The target is a phosphohistidine phosphatase from Bacteroidota, or possibly one domain of it.

Target sequence: MKKIYVLRHAKSSWKDLSVADFNRPLNSRGKTDGPLISTYLRSRIDKIDFLHSSSSLRTYETSKFFTDRIRFIDIKYDESLYHSSSSEIINNIKNYDEKHHSAMIIAHNPGLTNLINELSNTILDNLPTTGLVEINFNCATWLDVSLDNSTILDIKFPKQLK

Starting nanobody, numbered sequentially along the chain: QVQLQESGGGSVQAGGSLKLSCAASGRTYEIDALGWFRQAPGQDREFVATIYYDGDTDYADSVKGRFTISRDNAKNTGYLQMNSLKPEDTAVYYCAAIFRYGGNYPYPKLYWGQGTQVTVSS

Structure prediction before any mutation:
Amino acid sequence: MKKIYVLRHAKSSWKDLSVADFNRPLNSRGKTDGPLISTYLRSRIDKIDFLHSSSSLRTYETSKFFTDRIRFIDIKYDESLYHSSSSEIINNIKNYDEKHHSAMIIAHNPGLTNLINELSNTILDNLPTTGLVEINFNCATWLDVSLDNSTILDIKFPKQLK
Amino acid sequence: QVQLQESGGGSVQAGGSLKLSCAASGRTYEIDALGWFRQAPGQDREFVATIYYDGDTDYADSVKGRFTISRDNAKNTGYLQMNSLKPEDTAVYYCAAIFRYGGNYPYPKLYWGQGTQVTVSS
Repeated sequence: MKKIYVLRHAKSSWKDLSVADFNRPLNSRGKTDGPLISTYLRSRIDKIDFLHSSSSLRTYETSKFFTDRIRFIDIKYDESLYHSSSSEIINNIKNYDEKHHSAMIIAHNPGLTNLINELSNTILDNLPTTGLVEINFNCATWLDVSLDNSTILDIKFPKQLK
Repeated sequence: QVQLQESGGGSVQAGGSLKLSCAASGRTYEIDALGWFRQAPGQDREFVATIYYDGDTDYADSVKGRFTISRDNAKNTGYLQMNSLKPEDTAVYYCAAIFRYGGNYPYPKLYWGQGTQVTVSS
């Protein structure tokens, strides 16, 4: 069994024009929504084997709300997830270390929305910021993850917890 | 090929009001976020307001309570209602936007308009 938690970064700020998109931080709403979703997830689980996050500032800041509450065995901040496509994200998943059975992926749209829809027969119009989706795969290896063995176990958005 | 066009700038007396518009045209997609920024002579460009796809808003402290950002998704147009204008609000106002559509737009990019002058006289 393999499992992923797909998380779009929290809402980011436009207040500082001197920084590139890669370095855009969270805004005040993002700093509210992050703990809301991480607290929800902590109420259901206490450990995830692997955190795989885009290395942008907004995905890094989002990840801190989760690393503060949930134990991660290994953590990787990875520029290859910065605005990556769904195909690139799936290729990353298929190459995960087999010692890991669960992973959280923190990245960007449209790649994350497309990923979820490709693994679920198109259940989302849009994954909102700080949106969390839990996907289970009935397979023995990360290489074998596909639509045919995937099940959506949970979907949670900040507005649902307010 | 996406273009942002500001309008509604001009001159007004202190205490007056103006409404700026920002229309997206060309091969446009749904706006994910739209913002207003301003630059006075000799100053850095500064943030004024942002509206997000879900209707959430953010304002600079200096304009909070006086300015209201809004949008019309059907027209791909954003607005900035500026009330109780002060001479310190004198600047070139720039619209900026990020679009949601992912297909042939695989990478979020911040698009800028050309700017519109707002002058507030005492």

All structures and outcomes here come from computation, so they describe predicted interfaces and not measured binding.

## Mutant 1

Problem: The starting design receives D54→N/Y107→H. D54, in CDR2, forms a salt bridge with target K11, and Y107, in CDR3, rests against target Y82 and H83. How does the mutant compare?

Solution: It underperforms in silico, and the starting design remains the current lead. No reliable binding mode emerges. Asparagine removes a negative charge and histidine offers a smaller, more polar ring, so either could be responsible.

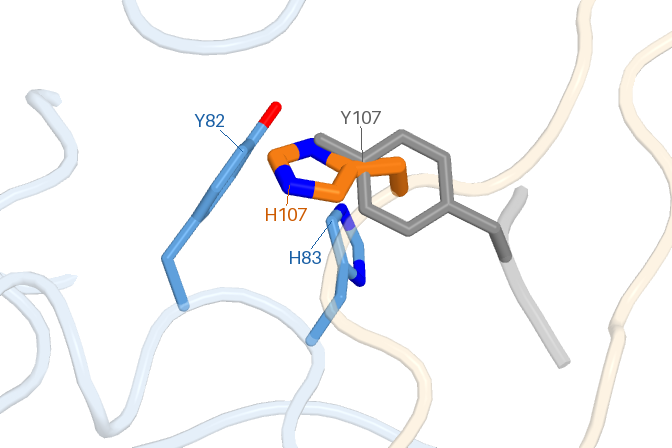
Y107→H is laid onto the earlier design's pose near target Y82 and H83, with the old side chain gray, the new one orange and target residues blue. The close-ups each come from a single predicted structure, whose polar contacts are dashed; only those that persist from model to model count as bonds in the text.

## Mutant 2

Problem: G35, in CDR1, grazes target W14, while L110, in CDR3, lies against that same loop tryptophan. What follows from G35→M/L110→Q?

Solution: Predicted affinity decreases, and both substitutions are dropped. The nanobody cannot be placed with confidence. Methionine may crowd the site, or polar glutamine may be a poor partner for the indole ring.

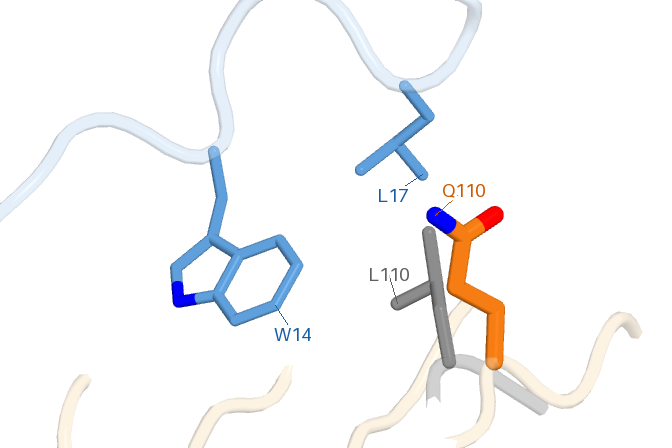
L110→Q is shown with target W14 and L17.

## Mutant 3

Problem: Y52, in CDR2, touches target K11 and hydrogen-bonds to target N27 and the backbone of target S12. Y101 and Y105, in CDR3, have no lasting target contact. What does Y52→D/Y101→S/Y105→E do?

Solution: The modelled interface improves, making this the current lead. D52 takes over from D54 in forming a salt bridge with target K11. S101 brushes target P110, and E105 stays free. Elsewhere, Y53 meets target D125 and D56 pairs with target K159, while A33 and F37 leave target W14. The new charge pairing plausibly helps, though no single substitution can be credited.

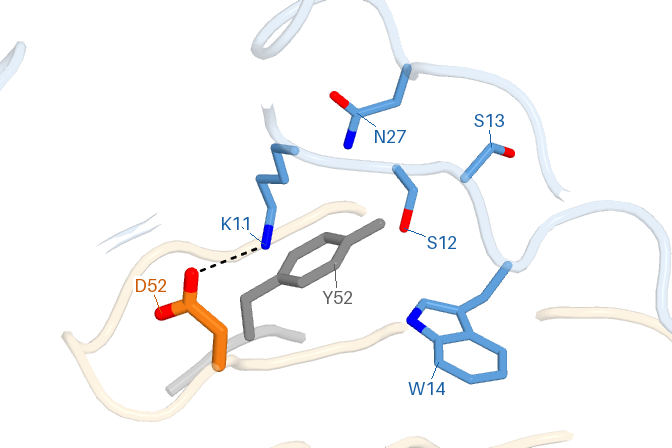
Y52→D is shown with target K11, S12, W14 and N27.

## Mutant 4

Problem: In CDR3 of the current lead, I98 sits against target W14, which L110 now touches only lightly. How does I98→L/L110→E fare?

Solution: Predicted affinity is lower, so the lead stands. The binding mode is too uncertain to read. A charge beside the tryptophan is a likely liability, although leucine's different branching at 98 could also matter.

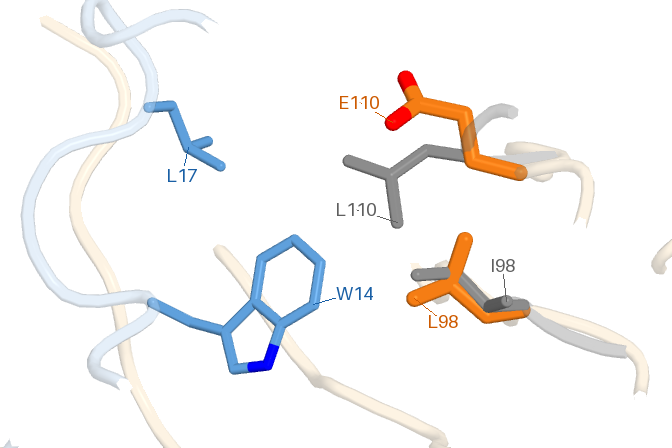
I98→L/L110→E is laid onto the earlier design's pose beside target W14 and L17.

## Mutant 5

Problem: D58, in CDR2, skims target K15 and N27, and P108, in CDR3, contacts target D21 and H83. What is the effect of D58→E/P108→R?

Solution: Predicted affinity is essentially unchanged, and the lead is kept. The nanobody shifts. E58 hydrogen-bonds to target N27 and the target W14 backbone. R108 forms a salt bridge with target D21 and a hydrogen bond with target H83, but approaches the like charge of target R58. Meanwhile, Y53 loses target D125 and framework R45 loses target L17. Gains and losses appear to cancel.

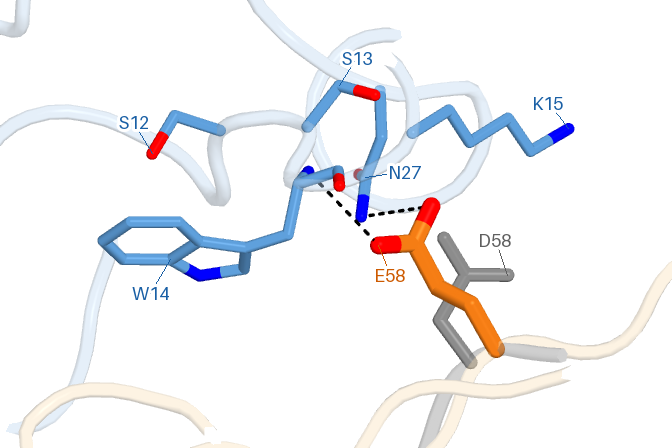
D58→E is shown with target W14, K15 and N27.

## Mutant 6

Problem: D54 now hydrogen-bonds to target N126, touches target P128 and bonds through its backbone to target K159. D58 lies at the edge of target K15 and N27. What happens with D54→T/D58→E?

Solution: The modelled interface deteriorates sharply, and the mutant is discarded. No dependable pose is found. Since E58 was tolerated in mutant 5, suspicion falls on T54, which, like N54 earlier, gives up the carboxylate.

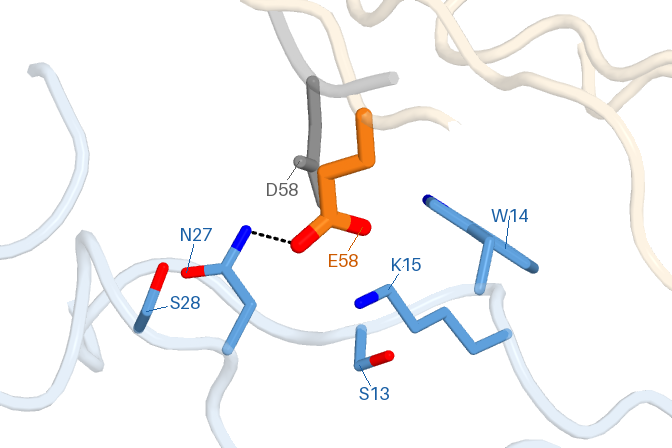
D58→E is shown with target W14, K15, N27 and S28.

## Mutant 7

Problem: Y107 leans on target H83, and L110 makes slight contact with target W14. How does Y107→L/L110→V compare with the current lead?

Solution: The pair is predicted to destabilize the complex and is not kept. L107 has no steady partner, and V110 merely brushes target L17. The pose moves, bringing A33 to target W14 but separating Y53 from target D125 and R45 from target L17. Greasy side chains alone seem insufficient, and these smaller ones may lack the necessary reach.

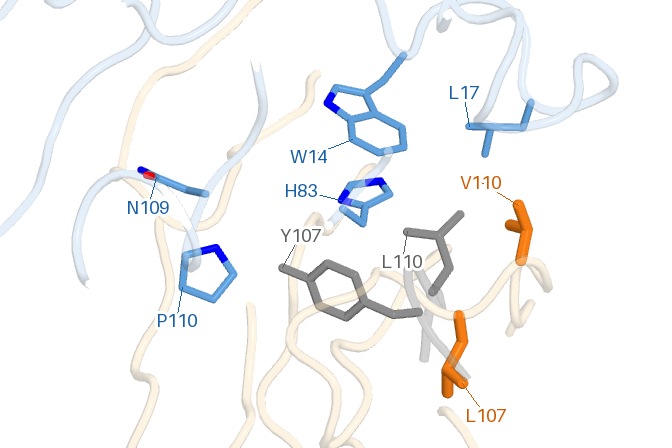
Y107→L/L110→V is shown with target W14, L17, H83 and P110.

## Mutant 8

Problem: R100, in CDR3, hydrogen-bonds to the backbone of target D125, while Y107 contacts target H83. What does R100→F/Y107→N do?

Solution: This mutant underperforms in silico, leaving the lead in place. Its placement on the target is unresolved. Phenylalanine cannot donate arginine's side-chain hydrogen bond, and asparagine has no ring to set against the histidine. Either loss could explain the result.

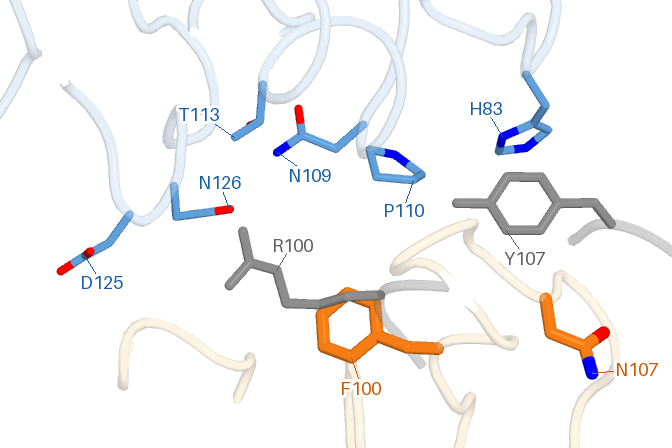
R100→F/Y107→N is shown with target H83, P110, D125 and N126.

## Mutant 9

Problem: A33, in CDR1, has no persistent target contact in the current lead, and P108 touches target D21 and H83. What follows from A33→I/P108→Y?

Solution: Predicted affinity increases, and both substitutions are carried forward. I33 reaches target W14, and Y108 lies against target H83. Isoleucine probably covers nonpolar surface that alanine misses, while tyrosine offers the histidine an aromatic partner. Their separate contributions are unknown.

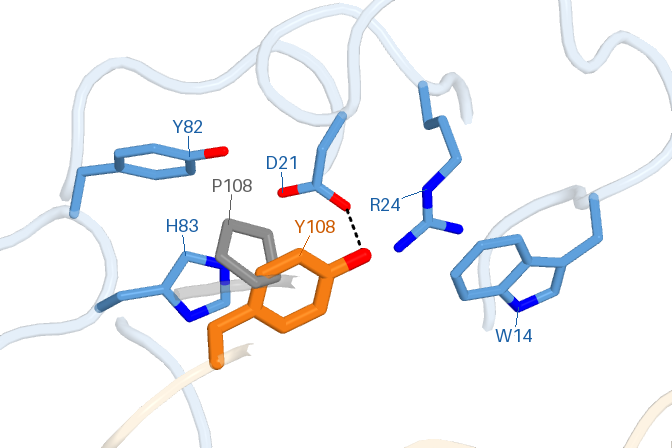
P108→Y is shown with target D21, Y82 and H83.

## Mutant 10

Problem: T57, in CDR2, makes no regular contact with the target, while L110 sits snugly against target W14 again. How does T57→P/L110→I fare?

Solution: It outperforms the current lead in silico and replaces it. I110 keeps the contact with target W14, and P57 grazes target K11. The D56 backbone gains a hydrogen bond to target K11, and Y107 reaches target P110. Proline may steady CDR2, and isoleucine preserves leucine's size and nonpolar character while changing its shape. Either could account for the gain.

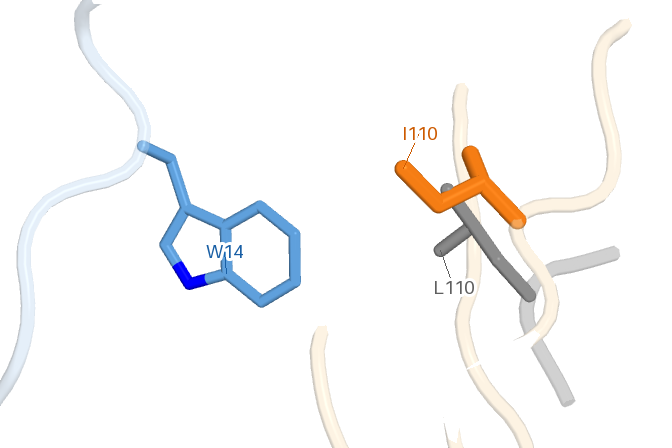
L110→I is shown with target W14.

## Mutant 11

Problem: In CDR2, Y53 hydrogen-bonds to target D125 and lies along target D125 and N126. D56 bonds through its backbone to target K11 and forms a salt bridge with target K159. What is the effect of Y53→G/D56→E?

Solution: Predicted affinity is much lower, and the lead stays. G53 loses contact, and E56 pairs with target R29 instead. The hydrogen bonds from D54 to target N126 and from R100 to target D125 also disappear. New contacts, including a salt bridge from D32 to target R8, apparently cannot replace this network.

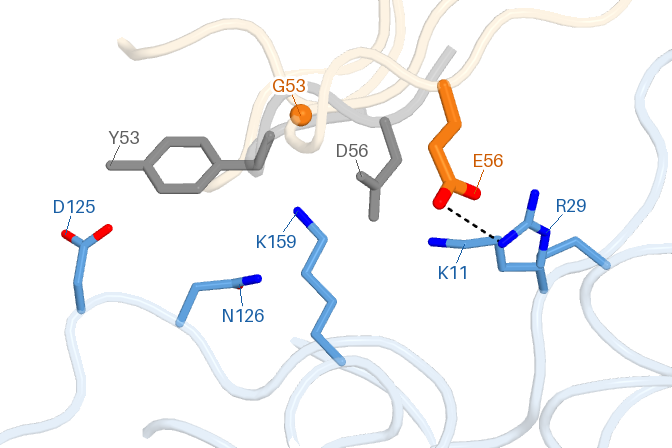
Y53→G/D56→E is shown with target K11, R29, D125, N126 and K159.

## Mutant 12

Problem: G103, in CDR3, has no stable target contact. Y53 engages target D125 and N126, and D56 engages target K11 and K159. How does Y53→G/D56→E/G103→S compare with the current lead?

Solution: It underperforms by a wide margin in silico and is set aside. S103 only skims target N114, G53 is unengaged, and E56 rests against target R29. The D54 and R100 hydrogen bonds vanish again, and I33 leaves target W14. Serine seems to do little to offset the other substitutions.

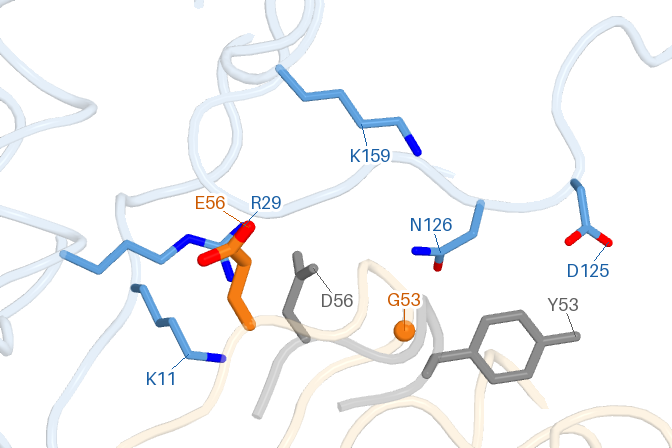
Y53→G/D56→E, from the mutant that also carries G103→S, is shown with target K11, R29, D125, N126 and K159.

## Mutant 13

Problem: D56 links to target K11 and K159, and S101 lightly touches target P110. What happens with D56→N/S101→R?

Solution: The modelled interface deteriorates, so neither substitution is retained. R101 still only brushes target P110, while N56 lies against target R29. Neutral asparagine cannot form the salt bridge with target K159, a likely cost. Glutamate also missed that lysine, suggesting that both charge and length matter at 56.

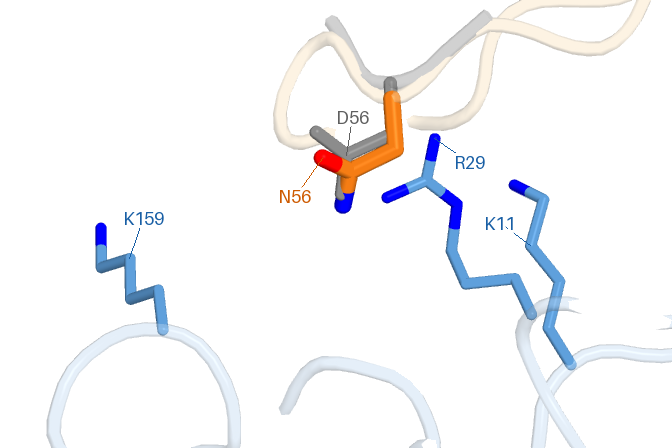
D56→N is shown with target K11, R29 and K159.

## Mutant 14

Problem: Y59, in CDR2, grazes target K15, and Y108 now lies against both D21 and H83 of the target. What does Y59→L/Y108→K do?

Solution: The change is predicted to destabilize the complex greatly, and the lead holds. L59 has no lasting contact. K108 loses target H83 and only just reaches target D21, despite their opposite charges. Losing the histidine contact may matter, since proline, arginine and tyrosine at 108 all made it, but L59 could share the blame.

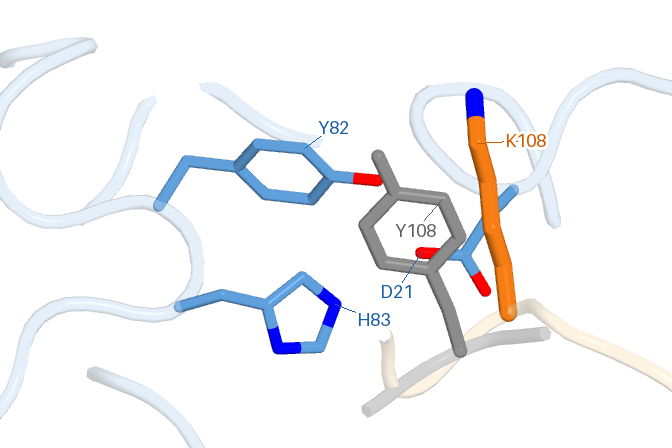
Y108→K is shown with target D21, Y82 and H83.

## Mutant 15

Problem: T50, in CDR2, sits against target W14, and R100 hydrogen-bonds to the target D125 backbone. How does T50→N/R100→K fare?

Solution: Predicted affinity decreases, and the lead is unchanged. K100 preserves the hydrogen bond and also touches target N126, but N50 makes only faint contact with target W14. D56 trades its salt bridge with target K159 for contact with target R29. That exchange, or the loss of threonine's methyl group beside the tryptophan, may outweigh gains such as D32 pairing with target R8.

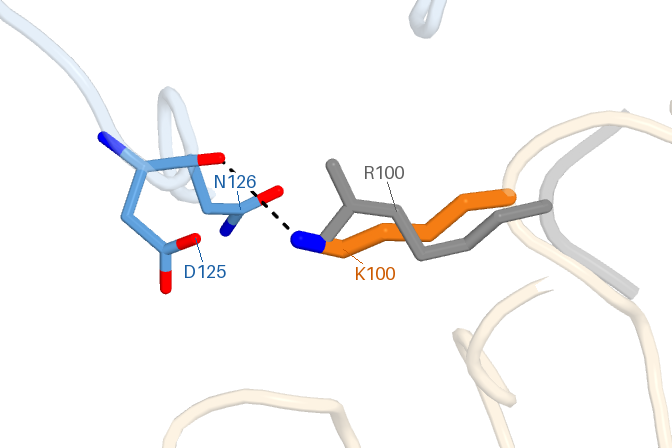
R100→K is shown with target D125 and N126.

## What the predictions favor

The best design overall is mutant 10, carrying A33→I/Y52→D/T57→P/Y101→S/Y105→E/P108→Y/L110→I. It far outperforms the starting design in silico, although its modelled interface is only moderately confident.

Final sequence: QVQLQESGGGSVQAGGSLKLSCAASGRTYEIDILGWFRQAPGQDREFVATIDYDGDPDYADSVKGRFTISRDNAKNTGYLQMNSLKPEDTAVYYCAAIFRSGGNEPYYKIYWGQGTQVTVSS

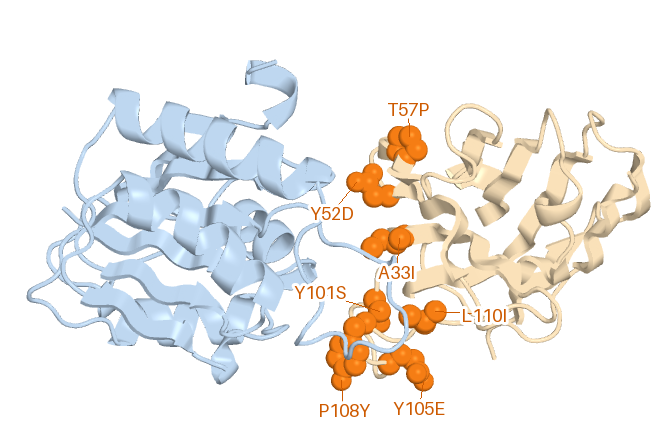
The whole final complex shows the target in pale blue and the nanobody in pale orange, with side chains that differ from the start as orange spheres.

Because substitutions were always made in groups, preferences at individual positions are inferences. The predictions favor a largely nonpolar cradle for target W14, built from the nanobody's I33, F47, T50, I98 and I110, with framework F37, R45 and W112 covering target L17. Around target H83, they favor tyrosines at 107 and 108, which also reach target N109, P110 and D21.

The polar side of the interface favors aspartates in CDR2: D52 for target K11, D54 for target N126 and D56 for target K159. Position 58, near target N27, appears to accept either acidic residue. Target D125 is best served by tyrosine at 53 and a hydrogen-bond donor such as arginine at 100.

The predictions argue against polar, charged or smaller residues at 110, replacing Y107, lysine at 108, glycine at 53, and neutralizing D54 or D56. Lengthening D56 is also disfavored, as every replacement there swaps target K159 for target R29 in a mutant with lower predicted affinity.